The target was the DUF3786 domain-containing protein from Lactonifactor longoviformis, possibly represented here by a single domain.

Target sequence: MKNKRIPCGDPTLSADRAFCEMLKHAQESLVSRSPEDIAGKAGVEYVKETSSFRVKSLSQMIDIELPGFEIRQKLNHWHHLLVLHYLNLADGMPVSPEWISFGELKDGLIRGTKFDHTVNEQLGSFFGALSQEKAEDICRLLGAEIAESRADLCAIFPLLPRYPIMLNLWFGDEEFPASARLLVQKNADHYLTVEDAVTAGEFIISLCKEAKLQ

Starting minibinder sequence: MSEEEEEEEEERRRRLERLLSELLQIYRRLYHIARYSDSPEAREELEEALEALSELISRVGEEKRR

Co-folded model of the target and the binder:
């Protein structure tokens, strides 16, 4: 069976060429699977009438069309890849109520721990320069729910239906710097690899910074 | 096409698929390192390496699909 080349940006640009191959690779892994099996395991709706999936991600509803697993909406490159990888890896494991750091992820001791440090540096300084009201506004703009916590601010980002990401923020004071943590659920490795988890965290960081620039 | 030729073609494609997967993983790791580099010179060197790797990735993908 021959499939058309999937549109993926300008192939004369280096980043677009690598991204195009990543998308094709992910799509090729999905085309052999039952749409109903994918939907059940990922916790997304498959609409038979349109042969498409509906995937809630942050403040968006993403439509993914068969047979090529194409997304016609404009998405950030990494967001696009995360959606496809999520559909690929999802195995239906129930969402865990336990939150863990990226360093605690399966296979995440080195890579995840480095990312935990990056989060504190990037989001601690970013949010520490903001009022709590502005910080909450940014989080809600991105689709997060504010939750009760011992942290000064706790926001839960619905990145993917079975992949929430929690932000805990402490604003600090004149003596102590602000700090931040991103957390995933204990069974998160059933839905994204460590590599994709880090990519998801980086994507959230970038969205927070973009939202401030409005 | 004989059964023997079909088996050789499928094995070639699986080998290229594995190579592509590994190259994409390396690309993503270097991309991440470049994103968080504090040195403009290091970032420039990494971006040049990423460009070369992207070209290799593209060629391997096309060869796999021939």
């Amino acid at each position: 069976m021959k499939n058309k080349r999937i549109p993926c940006g300008d192939p004369t640009l280096s980043a677009d060429r690598a991204f195009c191959e990543m998308l094709k690779h992910a799509q090729e892994s999905l085309v052999s699977r039952s749409p109903e099996d994918i939907a059940g395991k990922a916790g997304v709706e498959y609409v038979k009438e349109t042969s498409s999936f509906r995937v809630k991600s942050l403040s968006q509803m993403i439509d993914i069309e068969l047979p090529g697993f194409e997304i016609r909406q404009k998405l950030n490159h990494w967001h696009h890849l995360l959606v496809l990888h999520y559909l690929n890896l999802a195995d239906g494991m129930p969402v865990s109520p336990e939150w863990i750091s990226f360093g605690e992820l399966k296979d995440g001791l080195i890579r995840g721990t480095k990312f935990d440090h990056t989060v504190n540096e990037q989001l601690g300084s970013f949010f520490g320069a903001l009022s709590q009201e502005k910080a909450e506004d940014i989080c809600r703009l991105l689709g997060a729910e504010i939750a009760e916590s011992r942290a000064d601010l706790c926001a839960i980002f619905p990145l993917l239906p079975r992949y929430p990401i929690m932000l805990n923020l402490w604003f600090g004071d004149e003596e102590f710097p602000a700090s931040a943590r991103l957390l995933v659920q204990k069974n998160a490795d059933h839905y994204l690899t460590v590599e994709d988890a880090v990519t998801a965290g980086e994507f959230i960081i970038s969205l927070c910074k973009e939202a401030k620039l409005q | 096409m004989s059964e023997e030729e079909e088996e050789e073609e499928e094995e070639r494609r699986r080998r290229l698929e594995r190579l592509l997967s590994e190259l994409l993983q390396i690309y993503r790791r270097l991309y991440h390192i470049a994103r968080y580099s504090d040195s403009p010179e290091a970032r420039e060197e990494l971006e040049e390496a990423l460009e070369a790797l992207s070209e290799l990735i593209s060629r391997v993908g096309e060869e796999k699909r021939r």

Every structure and binding outcome described here was predicted by computation, and none was measured.

## Round 1: positions 20 and 28

L20->F/R28->E changed the binder's first helix. L20 had only grazed target E21 and H25. R28 had packed against target M22, W78 and E195, with a salt bridge to D196 and a hydrogen bond to T199.

The predicted effect was unfavorable for binding, and the starting design remained the current lead. F20 packed against target E21 and H25. E28 on the binder kept the hydrogen bond, but lost target M22 and placed a negative charge near D196. Turning attraction into repulsion probably outweighed any extra packing.

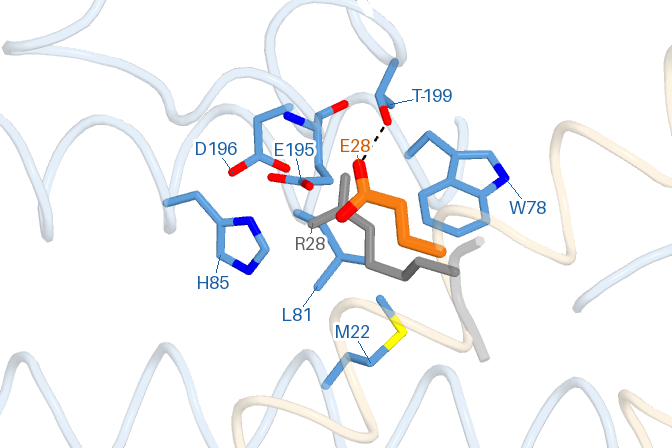
R28->E beside target M22, W78, E195, D196 and T199, with the old side chain gray, the new one orange and target residues blue. In every panel, a dashed line is a polar contact in that particular model; the discussion ignores those that don't recur across predictions.

## Round 2: positions 27 and 35

In Y27->W/R35->K, the original tyrosine had rested on target A18 and M22, while the arginine had no lasting target contact.

Against the current lead, the predicted advantage went to the variant, and both mutations were carried forward. W27 reached target A15 as well as A18 and M22. K35 formed a salt bridge with target E202, and binder Y36 gained a hydrogen bond to the same glutamate. The larger ring plausibly covered the nonpolar patch better, although the gain could not be assigned to either mutation alone.

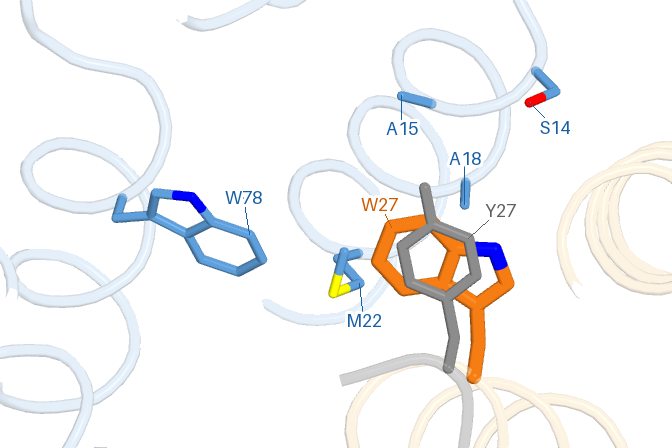
Y27->W with target A15, A18 and M22.

## Round 3: positions 35 and 65

K35->N/R65->H replaced the lysine paired with target E202 and a second-helix arginine that paired with target E21 while lying near K24.

The pair was predicted to hurt binding severely and was dropped. N35 had no steady partner, and H65 only brushed target K24 and E28. Shorter, largely uncharged side chains could not sustain the salt bridges, which likely explained the loss.

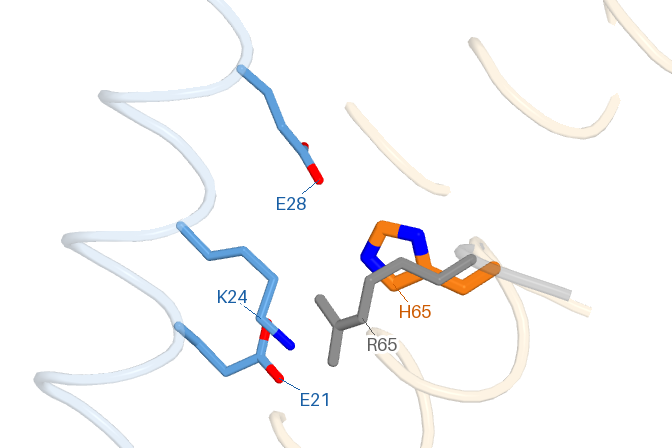
R65->H near target E21, K24 and E28.

## Round 4: positions 31 and 65

Y31->W/R65->I altered a tyrosine lying against target W78 and the arginine bridged to target E21.

The takeaway was that predicted binding deteriorated sharply, so the current lead stood. W31 still packed on target W78, but I65 made no stable contact. Binder L24 also lost target H25, and binder K35 lost E202. Removing the charge at 65 was again a suspect, though the bulkier ring might have disturbed the fit.

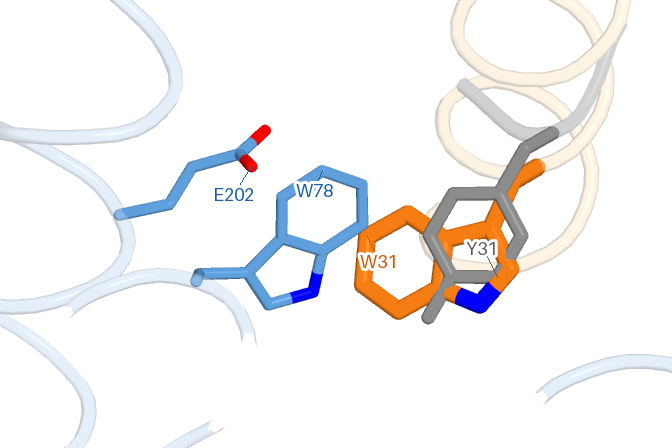
Y31->W beside target W78 and E202.

## Round 5: positions 17, 28 and 51

The mutations were E17->S/R28->M/E51->D. Binder E17 had packed on target H25, and E51 on target S14. In the current lead, R28 touched target M22, formed salt bridges with E195 and D196, and hydrogen-bonded to T199.

In the model, the combination appeared to impair binding and was set aside. S17 scarcely reached target H25, while D51 added a hydrogen bond to target S14. M28 packed against target M22, W78 and E195 without arginine's polar bonds, suggesting that packing alone was insufficient in this acidic site.

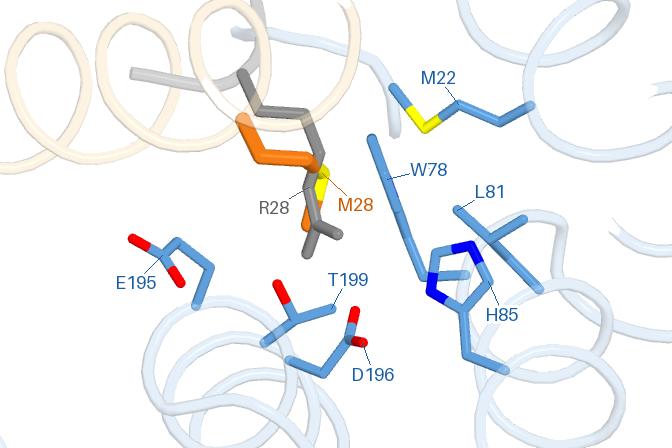
R28->M among target M22, W78, E195, D196 and T199.

## Round 6: positions 24 and 31

L24->R/Y31->V changed the leucine nestled against target E21, M22 and H25, and the tyrosine on target W78.

The computed effect was strongly unfavorable for binding, and neither mutation was kept. The variant could not be placed reliably on the target, so its contacts were unknown. A polar side chain in leucine's place, or the loss of the aromatic ring, might have undermined the central packing.

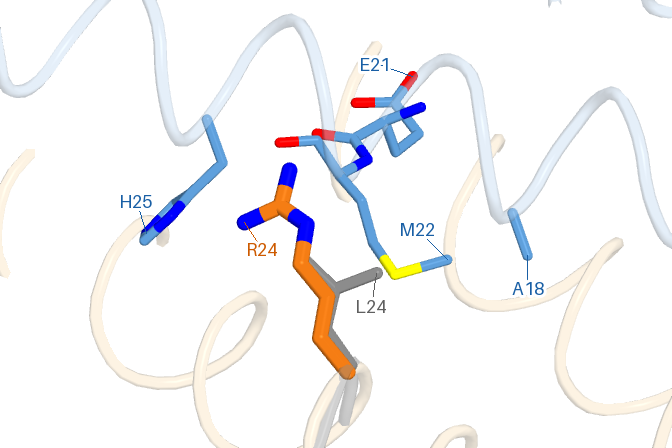
L24->R, with the variant overlaid on the earlier design's pose, near target A18, E21, M22 and H25.

## Round 7: positions 17 and 54

Before E17->D/S54->L, the glutamate had lain against target H25. The serine had touched target S14 and hydrogen-bonded to its backbone.

For predicted binding, the variant and the current lead roughly tied, and the lead was retained. D17 hydrogen-bonded to target H25. L54 gave up the backbone bond but packed across target S14, R17 and A18, while binder K35 lost its bridge to target E202. These gains and losses may have canceled.

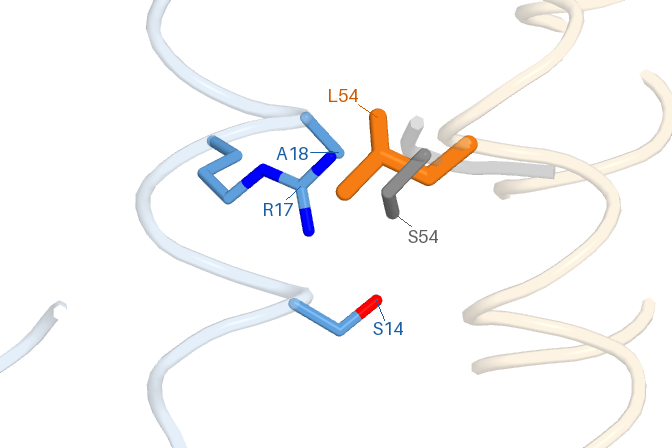
S54->L against target S14, R17 and A18.

## Round 8: positions 20, 28 and 29

L20->F/R28->L/R29->L involved the leucine skimming target E21 and H25, the arginine bonded to target E195, D196 and T199, and a neighboring arginine close to the like charge of target R111.

The set was predicted to hurt binding greatly and was discarded. F20 packed on target E21 and H25, and L29 on R111. L28 touched target W78 and E195 but lost M22 and the polar bonds. Any relief of repulsion at 29 apparently failed to cover the loss at 28.

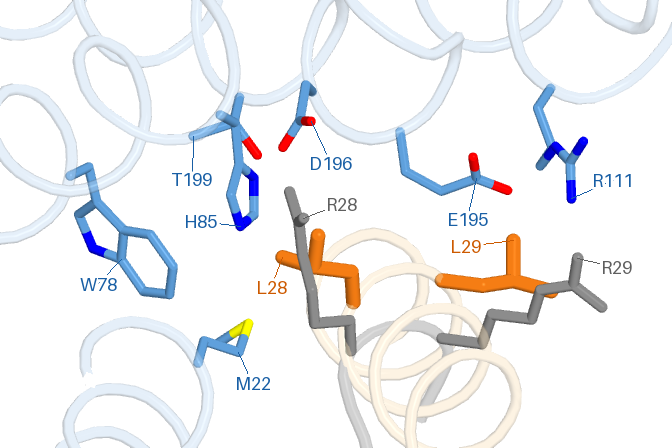
R28->L/R29->L with target W78, R111, E195, D196 and T199.

## Round 9: positions 28 and 64

R28->M/K64->V replaced the arginine paired with target E195 and D196 and the lysine paired with target E28.

The upshot was that modeled binding deteriorated, leaving the current lead unchanged. M28 still packed on target M22 and E195, whereas V64 had no steady contact. Binder H32 picked up a hydrogen bond to target T199, but this probably could not replace the charge pairing lost on both helices.

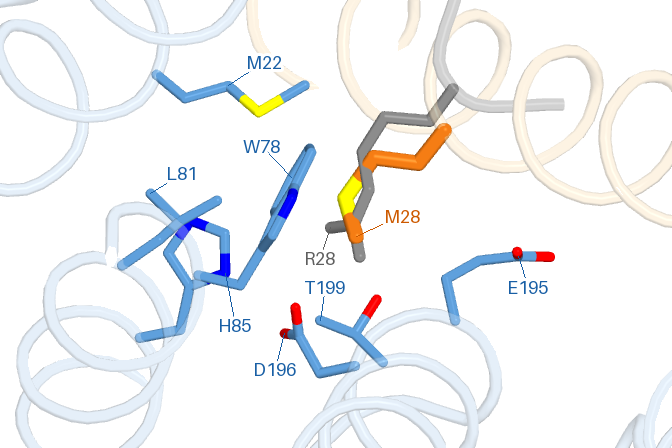
R28->M near target M22, E195, D196 and T199.

## Round 10: positions 17, 20 and 36

In E17->D/L20->V/Y36->Q, the glutamate had packed on target H25 and the leucine had lightly touched E21 and H25. The tyrosine had packed on target T118 and E202, hydrogen-bonding to the latter.

These mutations appeared to impair predicted binding and were not adopted. D17 hydrogen-bonded to target H25 but approached the negative E28, and V20 only grazed H25. Q36 merely brushed target K114. Since D17 had been tolerated in round 7, losing the tyrosine was a plausible cause.

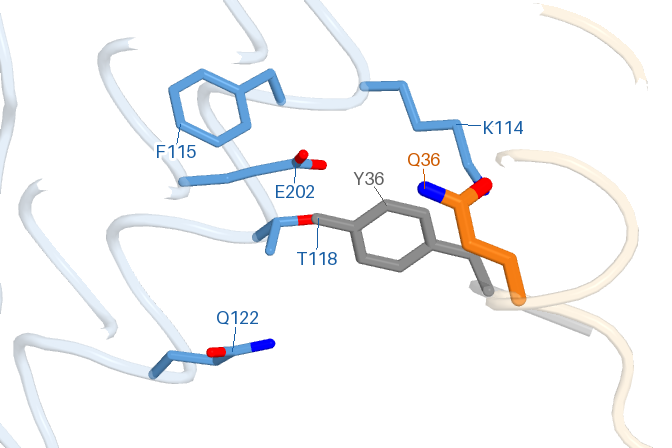
Y36->Q with target K114, T118 and E202.

## Round 11: positions 24, 35 and 65

L24->Q/K35->R/R65->D changed the leucine on target E21, M22 and H25, the lysine bridged to E202, and the arginine bridged to E21.

The predicted effect was highly unfavorable for binding, and the current lead stayed. Q24 kept only target M22, and R35 hardly touched target E202 and S206. D65 paired with target K24 but sat near the acidic E28. Reduced packing at 24 and charge reversal at 65 could both have contributed, consistent with earlier rounds.

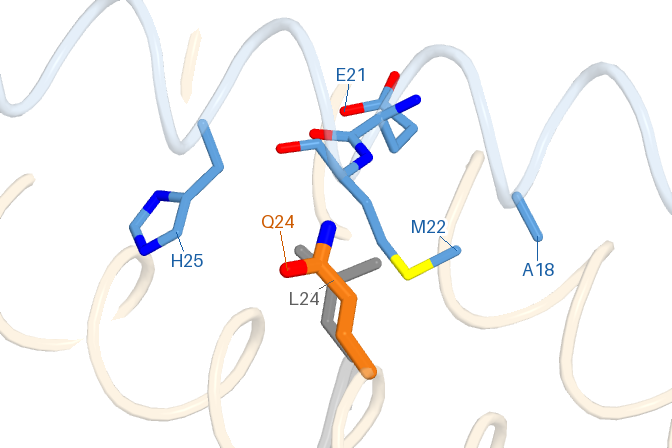
L24->Q beside target E21, M22 and H25.

## Round 12: positions 28, 34 and 55

R28->M/A34->Y/E55->V combined a change to the arginine at target E195, D196 and T199 with changes to an alanine lacking steady contacts and a glutamate skimming target R17.

The predicted advantage went to the current lead, which was kept. M28 packed only on target M22 and W78, Y34 found no partner, and V55 remained marginal. Little seemed to offset the missing arginine.

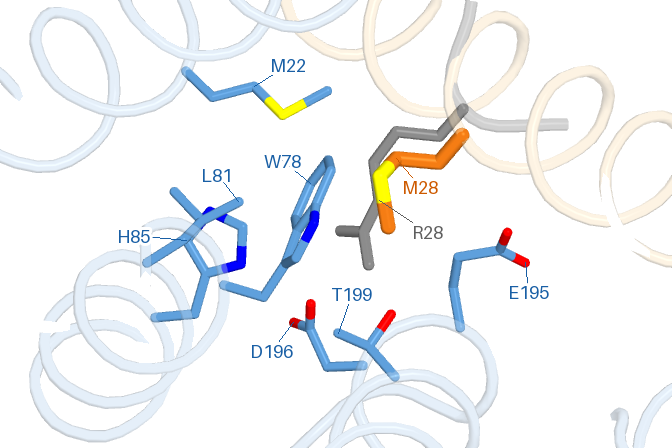
R28->M with target M22, W78, E195 and D196.

## Round 13: positions 28, 51 and 55

R28->M/E51->D/E55->V again replaced that arginine, along with the glutamates packed on target S14 and grazing target R17.

The set was computed to hurt binding and was dropped. M28 packed on target M22, W78 and E195. D51 gained a backbone hydrogen bond with target S14 and a salt bridge to R17, on which V55 also packed. Binder R29 now paired with target E195. The contacts did not fully explain the decline, though the lost bonds to target D196 and T199 may have mattered.

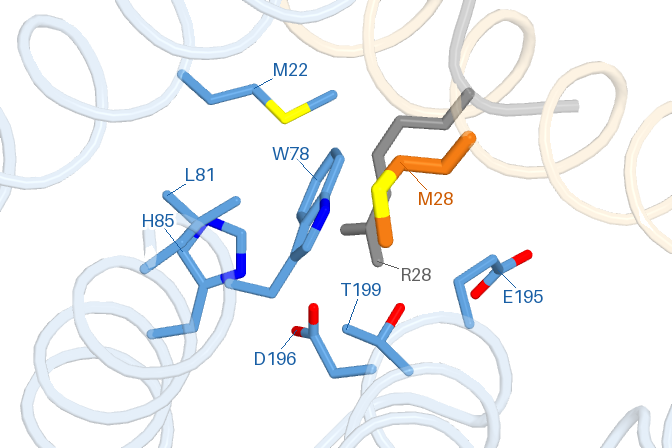
R28->M surrounded by target M22, W78, E195, D196 and T199.

## Round 14: positions 33, 54 and 58

Before I33->A/S54->V/S58->E, the isoleucine had no lasting target contact. S54 had touched target S14 and hydrogen-bonded to its backbone, and S58 had only brushed target R17 and E21.

The takeaway was that predicted binding improved, and the variant became the current lead. A33 still made no steady contact. V54 packed on target S14, R17 and A18, while E58 lay against R17 and formed a salt bridge with it. L54 had reached the same residues without a net gain, so the new charge pair was a plausible contributor, but no mutation was tested alone.

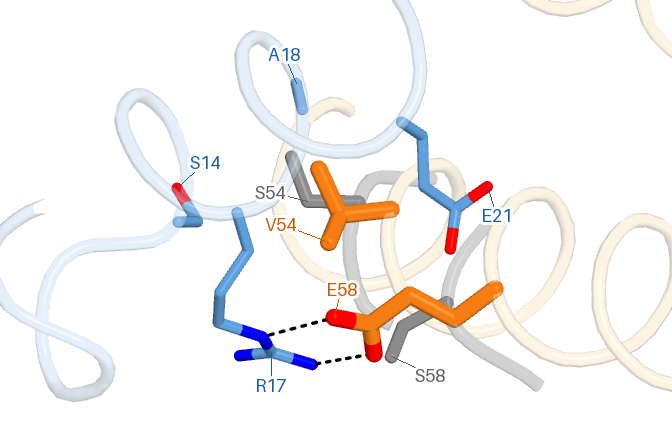
S54->V/S58->E against target S14, R17, A18 and E21.

## Round 15: positions 25 and 28

Q25->R/R28->M changed a glutamine just touching target E195 and the arginine that packed on target M22, W78 and E195 and bonded to E195, D196 and T199.

Together they appeared to have essentially no effect on predicted binding, and the current lead was retained. M28 preserved the packing, while R25 touched target T193 and formed a salt bridge with E195. Every earlier variant carrying M28 had fared worse, so the relocated positive charge may have compensated.

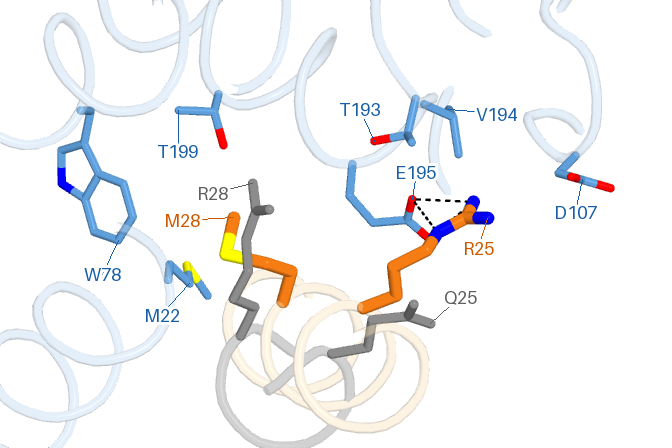
Q25->R/R28->M with target M22, W78, T193, E195 and T199.

## The resulting design

The best design came from round 14 and carried Y27->W/I33->A/R35->K/S54->V/S58->E. It was predicted to bind far better than the start, with a confidently modeled interface.

Final sequence: MSEEEEEEEEERRRRLERLLSELLQIWRRLYHAAKYSDSPEAREELEEALEALVELIERVGEEKRR

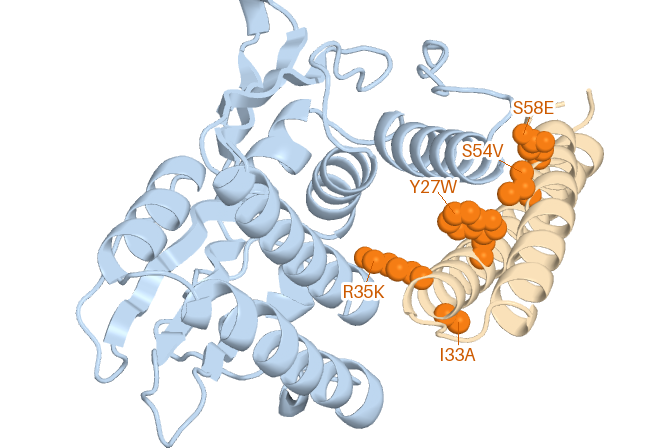
The final complex, with the target pale blue, the binder pale orange and side chains that differ from the start as orange spheres.

The predictions favored a nonpolar center on the binder's first helix: leucine at 24 against target E21, M22 and H25, tryptophan at 27 over A15, A18 and M22, and tyrosine at 31 on W78. Beside it, they favored arginine at 28 for target E195, D196 and T199, although arginine at 25 with methionine at 28 did about as well. Binder H32 and Y36 supplied hydrogen bonds to target E202, whereas K35's salt bridge did not persist in the final model.

On the second helix, the predictions favored valine at 54 and glutamate at 58 around target R17, with I57 packed on target E21. They also favored the long, positive K64 facing target E28 and R65 facing E21 and E28.

With the caution that mutations were always tested in combination, the predictions argued against polar residues at 24, removing the charge at 28 without a nearby replacement, giving up Y36, and neutral or acidic replacements for the positive residues at the end of the second helix.